# Side-chain replacements in a minibinder against TusB

The target was the sulfurtransferase complex subunit TusB from Glaciecola sp.

Target sequence: MALTILVTSSPTVLSSDQLITQITELQQQHQIVQIFFLAEGLMHTLDHSLITYLSHLNIASQTQQPIEIGYCPSSAARHIPNYHSDIVNDYGLTQFYALIHHSQQLEQM

Starting binder sequence: NEEEEEEKERRILKLILDLLIKFMAKNPEFAKFVEEKLKKFKGDEDAEEVLEEIFEFAKKKKIKFEFPNN

Structure prediction before any mutation:
């Protein structure tokens, strides 16, 4: 079952280690299409352990479809000045919308 | 052109919200909240800010987003 993961909770509400655990558990039950960071959820991508986990997620994938890992640049500008990442792509709301159409569920964390 | 990018984001927001209303079959309170935000979404509000507010409401109310059938 195809799943979009939307991360909106800050690390003070949901630790990055807990986020890793939850994504791992969801991957056992779903085909994850995208992981999209919005609002305070973007702060997780400043965590080195999370970024390392995300980088391995795309490399180690045995599926035909990579998991798209994105964020909203306009949201980032409101929460983390001068945000940049080599792992989390600046896909914006256009890509978020496009990939929701390929999902049967959206899980917000 | 910044003005064109903002209009594109507003159109995308409207499409996302219409989709979310369609997929949240079991919570009329959420549907009403989104419809009220769409009615008030005029002019100066940033699209991403509106989306953040809607997902914050969804998180508080523990809204689930899934297809109504398979």
């Amino acid at each position: 079952m195809a799943l979009t993961i939307l991360v909106t909770s800050s690390p003070t509400v949901l630790s990055s280690d807990q986020l890793i655990t939850q994504i791992t558990e969801l991957q056992q039950q779903h085909q994850i299409v995208q992981i999209f960071f919005l609002a305070e959820g973007l702060m997780h991508t400043l965590d080195h352990s999370l970024i390392t986990y995300l980088s391995h997620l795309n490399i180690a994938s045995q599926t035909q479809q990579p998991i798209e890992i994105g964020y909203c640049p306009s949201s980032a500008a409101r929460h983390i000045p001068n945000y940049h990442s080599d792992i989390v792509n600046d896909y914006g709301l256009t890509q978020f919308y496009a990939l929701i159409h390929h999902s049967q569920q959206l899980e917000q964390m | 052109n910044e003005e064109e990018e903002e209009e594109k984001e507003r159109r995308i927001l409207k499409l996302i919200l219409d989709l979310l209303i369609k997929f949240m079959a079991k919570n009329p309170e959420f549907a009403k909240f989104v419809e009220e935000k769409l009615k008030k979404f005029k002019g100066d509000e940033d699209a991403e800010e509106v989306l953040e507010e809607i997902f914050e409401f969804a998180k508080k109310k523990k809204i689930k987003f899934e297809f109504p059938n398979n």

All structures were computational predictions, and each effect was calculated at the modelled interface rather than measured.

## Leu19Phe

Leu19, in the binder's first helix, lay against target Ile100 and His101. Replacing it with phenylalanine raised predicted affinity sharply. Phe19 met the same residues, and its broad ring probably covered them more fully. This variant became the parent.

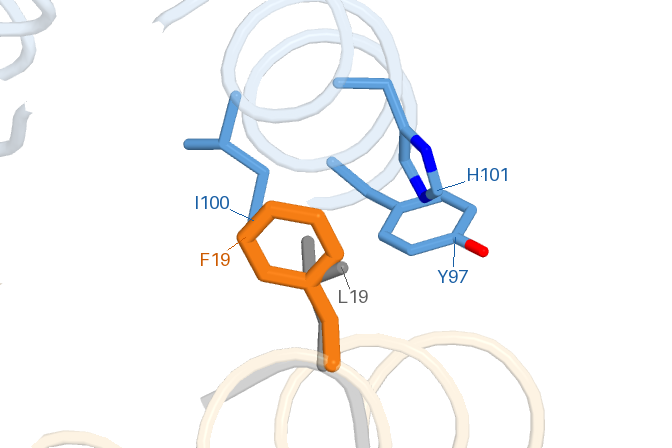
Leu19Phe beside target Tyr97, Ile100 and His101, with the old side chain in gray, the new one in orange and target residues in blue. The close-ups each come from a single predicted structure, whose polar contacts are dashed; the discussion ignores those that don't recur across predictions.

## Phe65Tyr + Glu66Ile

In the binder's C-terminal loop, Phe65 contacted target Leu106 through its side chain and a backbone hydrogen bond, while Glu66 grazed target Gln104 and Gln105. Predicted binding was greatly reduced. Tyr65 added a hydrogen bond to target Gln108 and Ile66 rested on Gln105, but binder Lys59 lost target Thr8 and Gln108, and binder Phe55 lost Leu106. The new bond may have come at the expense of neighboring contacts.

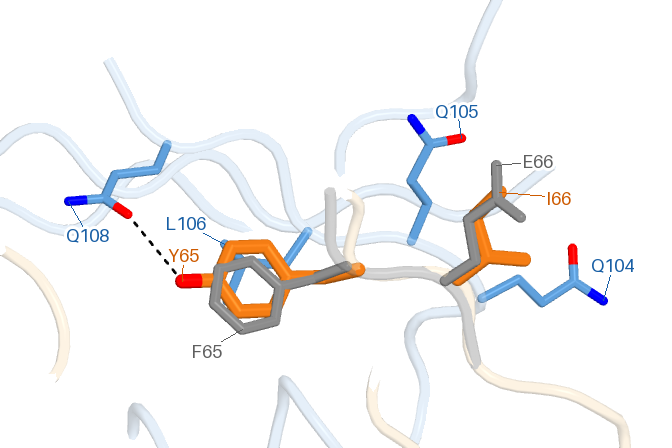
Phe65Tyr + Glu66Ile with target Gln104, Gln105, Leu106 and Gln108.

## Glu52Gln

Glu52, in the binder's third helix, touched target Leu38 and Ala39 and hydrogen-bonded to target Ser75 and His79. Predicted affinity fell steeply with glutamine. Gln52 kept only the Ala39 contact, suggesting that a neutral amide could not stand in for the carboxylate at this polar site.

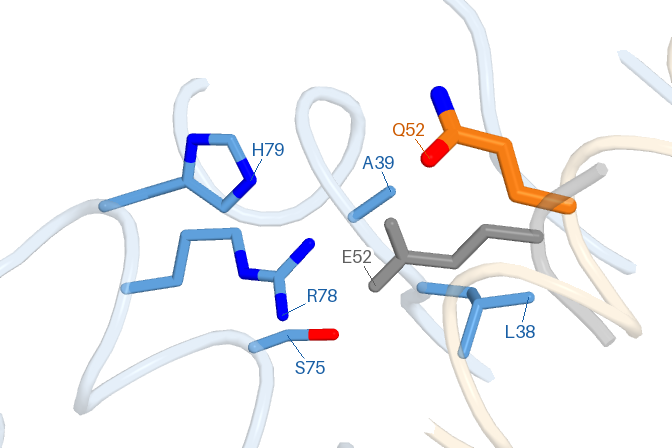
Glu52Gln with target Leu38, Ala39, Ser75, Arg78 and His79.

## Glu49Lys + Phe65Tyr

Glu49, in the third helix, formed a salt bridge with target Arg78, and Phe65 adjoined target Leu106. Together, the replacements were expected to hurt binding badly. Lys49 put a positive charge beside Arg78 and lost the bridge. Tyr65 again bonded to target Gln108 while binder Lys59 lost target Thr8 and Gln108. That recurring pattern cast suspicion on tyrosine, although it was never tested alone.

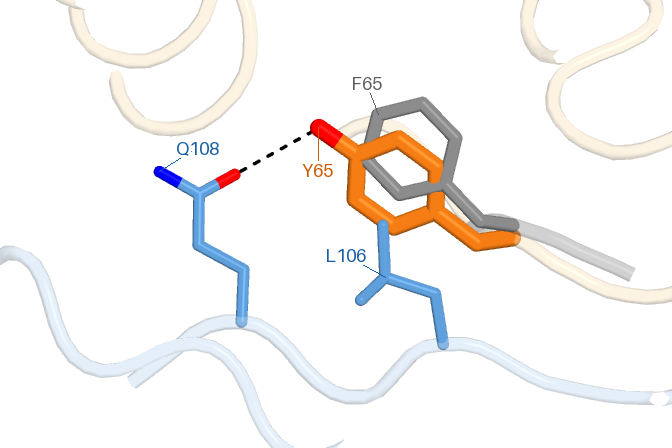
Phe65Tyr with target Leu106 and Gln108.

## Glu9His

Glu9, in the first helix, hydrogen-bonded to target Ser74. Histidine caused a large drop in predicted affinity. His9 only brushed Ser74, and binder Glu48 and Glu49 lost packing against target Arg78. The shorter, more rigid side chain may have been unable to hold this edge of the interface in place.

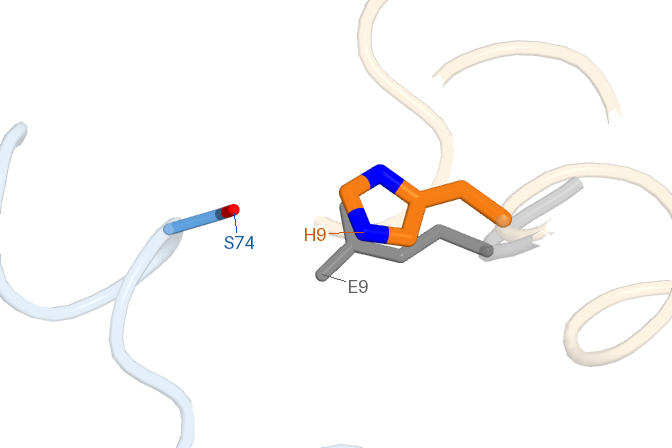
Glu9His with target Ser74.

## Asn70Gln

The binder's last residue, Asn70, hydrogen-bonded to the backbone of target His101 and Ser103, and through its own backbone to target Gln104. With glutamine, predicted binding was essentially unchanged, and the parent was retained. Gln70 kept only the Gln104 bond, so the terminal side-chain bonds probably contributed little.

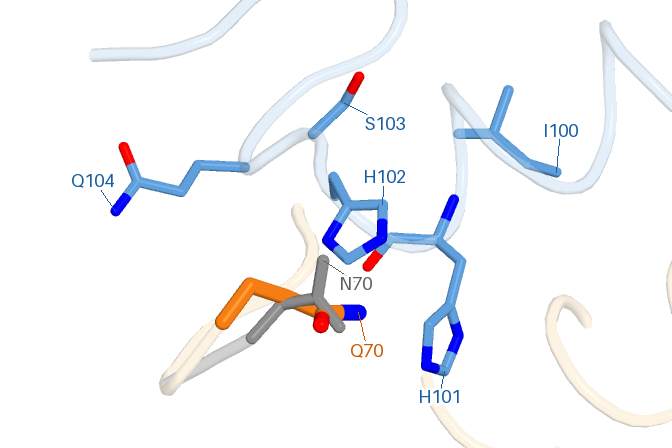
Asn70Gln with target Ile100, His101, His102, Ser103 and Gln104.

## Leu15Phe + Leu51Phe

Leu15, in the first helix, rested on target Tyr97, and Leu51, in the third, on target Leu38 and Leu93. Predicted affinity fell substantially. Both rings kept these partners and Phe51 also reached target Phe96, but the binder lost the Glu9 bond to target Ser74 and the Glu49 bridge to target Arg78. Extra bulk at one or both positions may have shifted the helices.

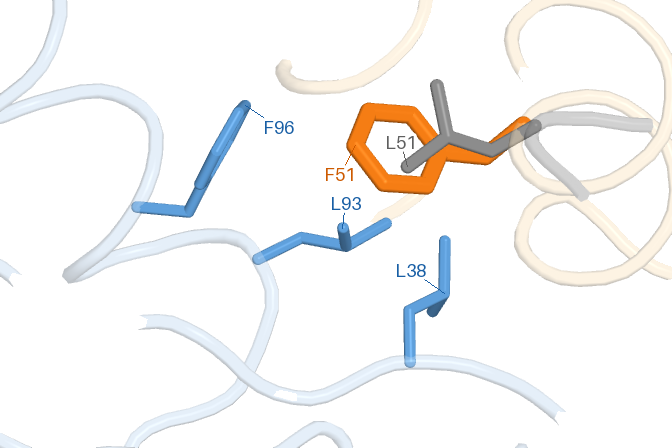
Leu51Phe with target Leu38, Leu93 and Phe96.

## Phe19Tyr

The parent's Phe19 covered target Ile100 and His101. Tyrosine there reduced predicted binding. Its partners were the same, so the contacts did not explain the loss. One possibility was that the added hydroxyl was partly shielded from water without finding a hydrogen-bond partner.

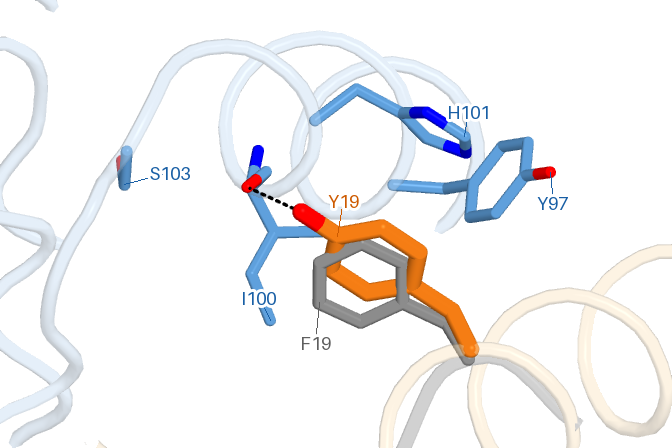
Phe19Tyr with target Tyr97, Ile100, His101 and Ser103.

## Phe65Leu

Binder Phe65 made side-chain and backbone contacts with target Leu106. Leucine was expected to hurt binding severely. Both contacts survived, but binder Glu52 lost its bonds to target Ser75 and His79. The local contacts offered no explanation, though the ring may have helped position the third helix.

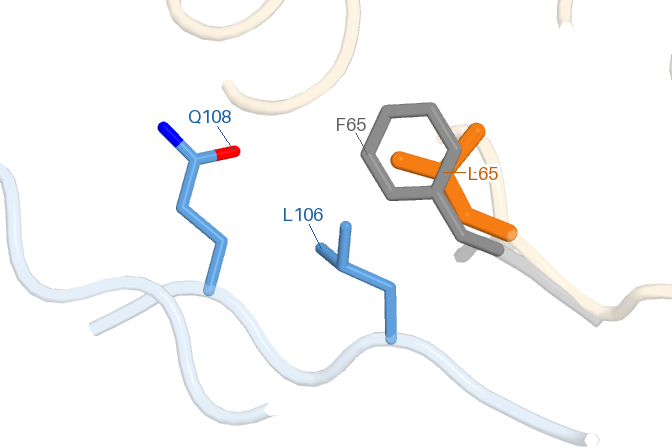
Phe65Leu with target Leu106 and Gln108.

## Lys59Asn

Lys59, in the third helix, hydrogen-bonded to target Thr8 and Ser9 and lay along target Gln108. Predicted affinity fell with asparagine. Asn59 still touched Gln108 but made neither bond, probably because it lacked the reach of lysine.

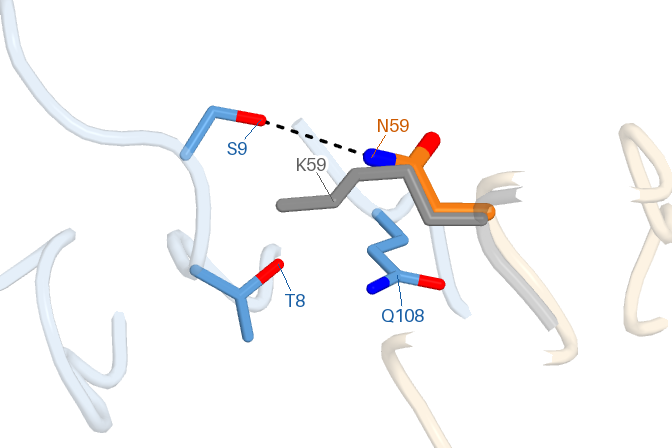
Lys59Asn with target Thr8, Ser9 and Gln108.

## Glu9Arg + Asn70Lys

Binder Glu9 bonded to target Ser74, and Asn70 to target His101, Ser103 and Gln104. Predicted binding was much reduced. Arg9 found no stable partner, Lys70 only skimmed Gln104, and binder Glu48 lost its salt bridge to target Arg78. The single replacements suggested that position 9 was the more sensitive, but this pair could not separate the effects.

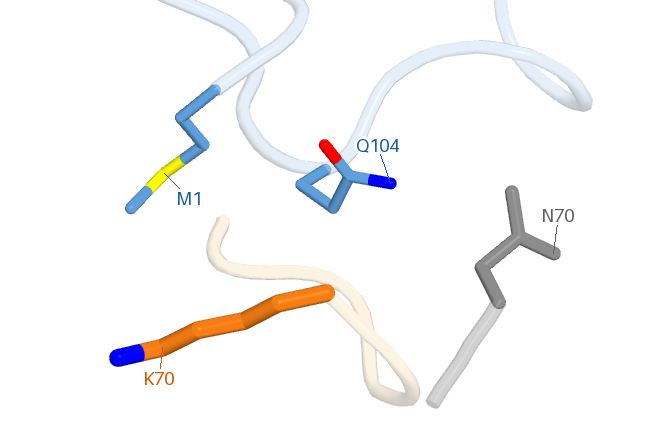
Asn70Lys with target Met1 and Gln104, the old binder superimposed on the new pose.

## Ile12Ala + Glu49Val

Ile12, in the first helix, contacted target Leu93 and Thr94, and Glu49 was salt-bridged to target Arg78. Predicted affinity rose, and this variant became the parent. Ala12 touched only Leu93, Val49 lay against Arg78 without a bridge, and binder Glu52 lost its bond to target His79. These losses did not explain the gain, and neither replacement could be credited alone. Smaller side chains may have eased the fit, while binder Asp46 and Glu48 still paired with Arg78.

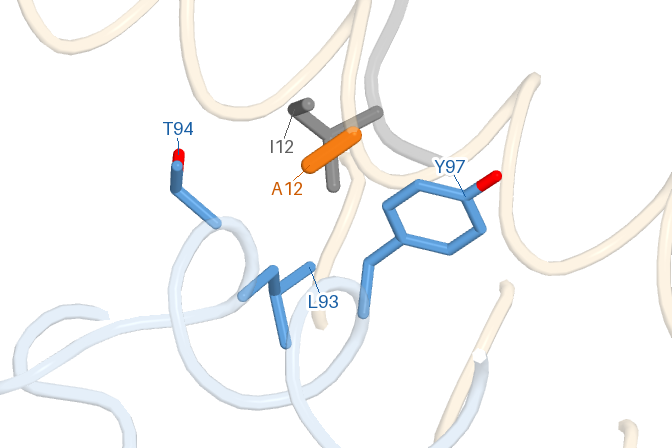
Ile12Ala with target Leu93, Thr94 and Tyr97.

## Lys59Ile + Phe65Asp

Binder Lys59 bonded to target Thr8 and Ser9, and Phe65 lay against target Leu106. Predicted affinity dropped sharply. The complex could not be modelled reliably, so new contacts could not be assigned. Isoleucine cannot form side-chain hydrogen bonds, and aspartate would put a charge beside a leucine; either could have contributed.

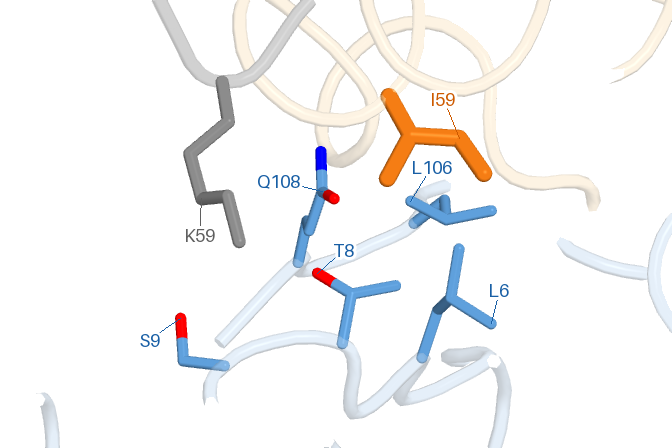
Lys59Ile with target Leu6, Thr8, Ser9, Leu106 and Gln108, the variant superimposed on the parent's pose.

## Glu52Leu + Glu66His

In the parent, Glu52 touched target Leu38 and Ala39 and bonded to target Ser75, while Glu66 made marginal contact with target Gln104 and Gln105. The pair was expected to hurt binding. Leu52 met target Thr8 and Ala39 but lost the Ser75 bond, and His66 settled against Gln105. The result was consistent with a preference for a carboxylate at 52, although His66 may have played a part.

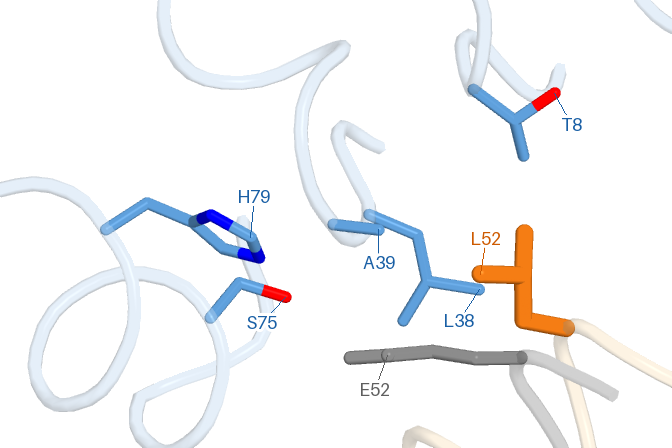
Glu52Leu with target Thr8, Leu38, Ala39, Ser75 and His79.

## Ile16Val + Phe19Asp

In the first helix, Ile16 lay against target Phe96 and Tyr97, and Phe19 against target Ile100 and His101. Predicted binding was strongly reduced. Val16 kept its partners, whereas Asp19 traded the ring's packing for a hydrogen bond to His101. Reduced hydrophobic coverage, to which both replacements could have contributed, was the likely cause.

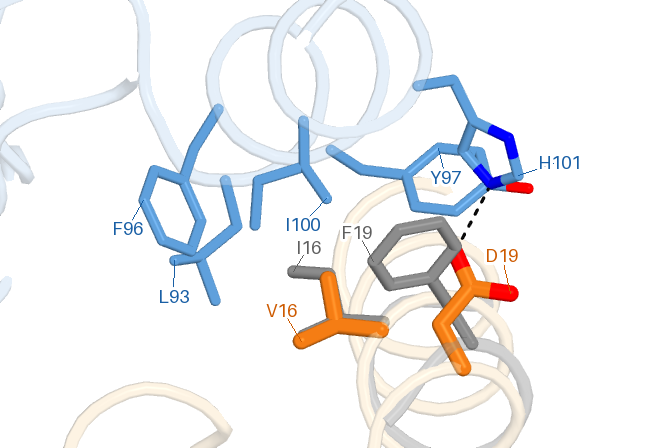
Ile16Val + Phe19Asp with target Leu93, Phe96, Tyr97, Ile100 and His101.

## Phe19Leu

The parent's Phe19 spanned target Ile100 and His101. Restoring the original leucine lowered predicted affinity. Leu19 touched target Tyr97 and Ile100 but not His101, supporting the inference that a nonpolar ring covered this patch best.

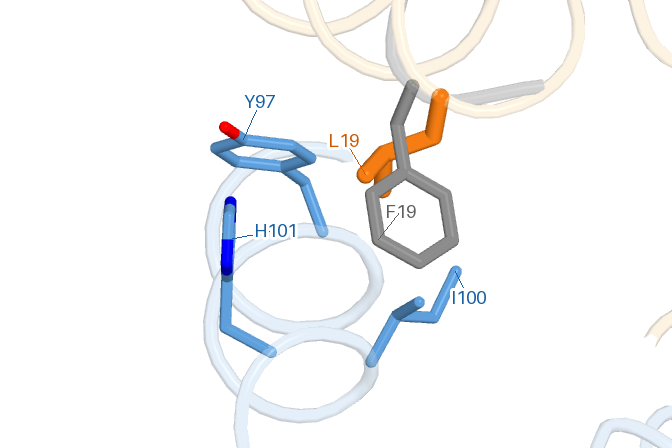
Phe19Leu with target Tyr97, Ile100 and His101.

## The resulting design and the target's preferences

The best design carried Ile12Ala + Leu19Phe + Glu49Val. Its predicted affinity was far above that of the starting binder, and its interface was modelled with confidence.

Final binder sequence: NEEEEEEKERRALKLILDFLIKFMAKNPEFAKFVEEKLKKFKGDEDAEVVLEEIFEFAKKKKIKFEFPNN

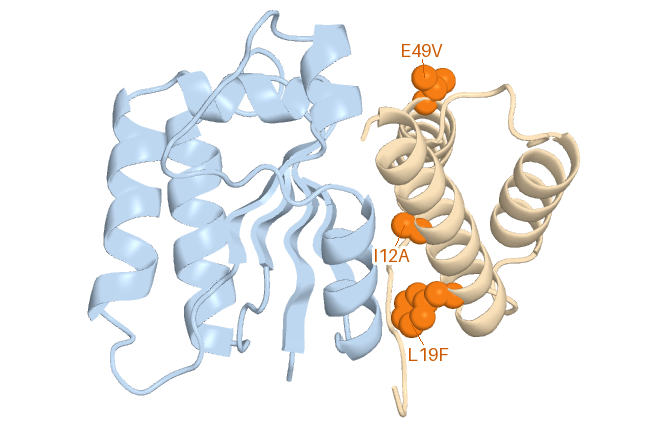
The whole final complex, with the target in pale blue, the binder in pale orange and side chains that differ from the start as orange spheres.

The predictions favored nonpolar coverage of the target helix bearing Leu93, Phe96, Tyr97, Ile100 and His101. Binder Ala12, Leu15, Ile16, Phe19 and Leu51 supplied it, with phenylalanine outperforming leucine and tyrosine at 19. Enlarging 15 and 51 together was unfavorable. Along the target strand bearing Leu106, binder Phe55, Phe65 and Phe67 provided aromatic packing and backbone hydrogen bonds. No variant that replaced Phe65 was tolerated, whereas Phe55 and Phe67 went untested.

At the polar sites, the predictions favored glutamate at binder position 52, facing target Ser75, and a long hydrogen-bond donor, lysine, at 59 for target Thr8 and Ser9. Glutamate was also preferred at 9, although in the final model it bonded to the backbone of target Leu93 instead of Ser74. Binder Asp46 and Glu48 paired with target Arg78, while the acid at 49 could give way to valine alongside Ala12.

The changes to avoid, according to the predictions, were polar groups at binder position 19, loss of the carboxylate at 9 or 52, and a shorter side chain at 59. Variants with a positive charge at 9 or 49 also fared poorly, though each carried a second replacement.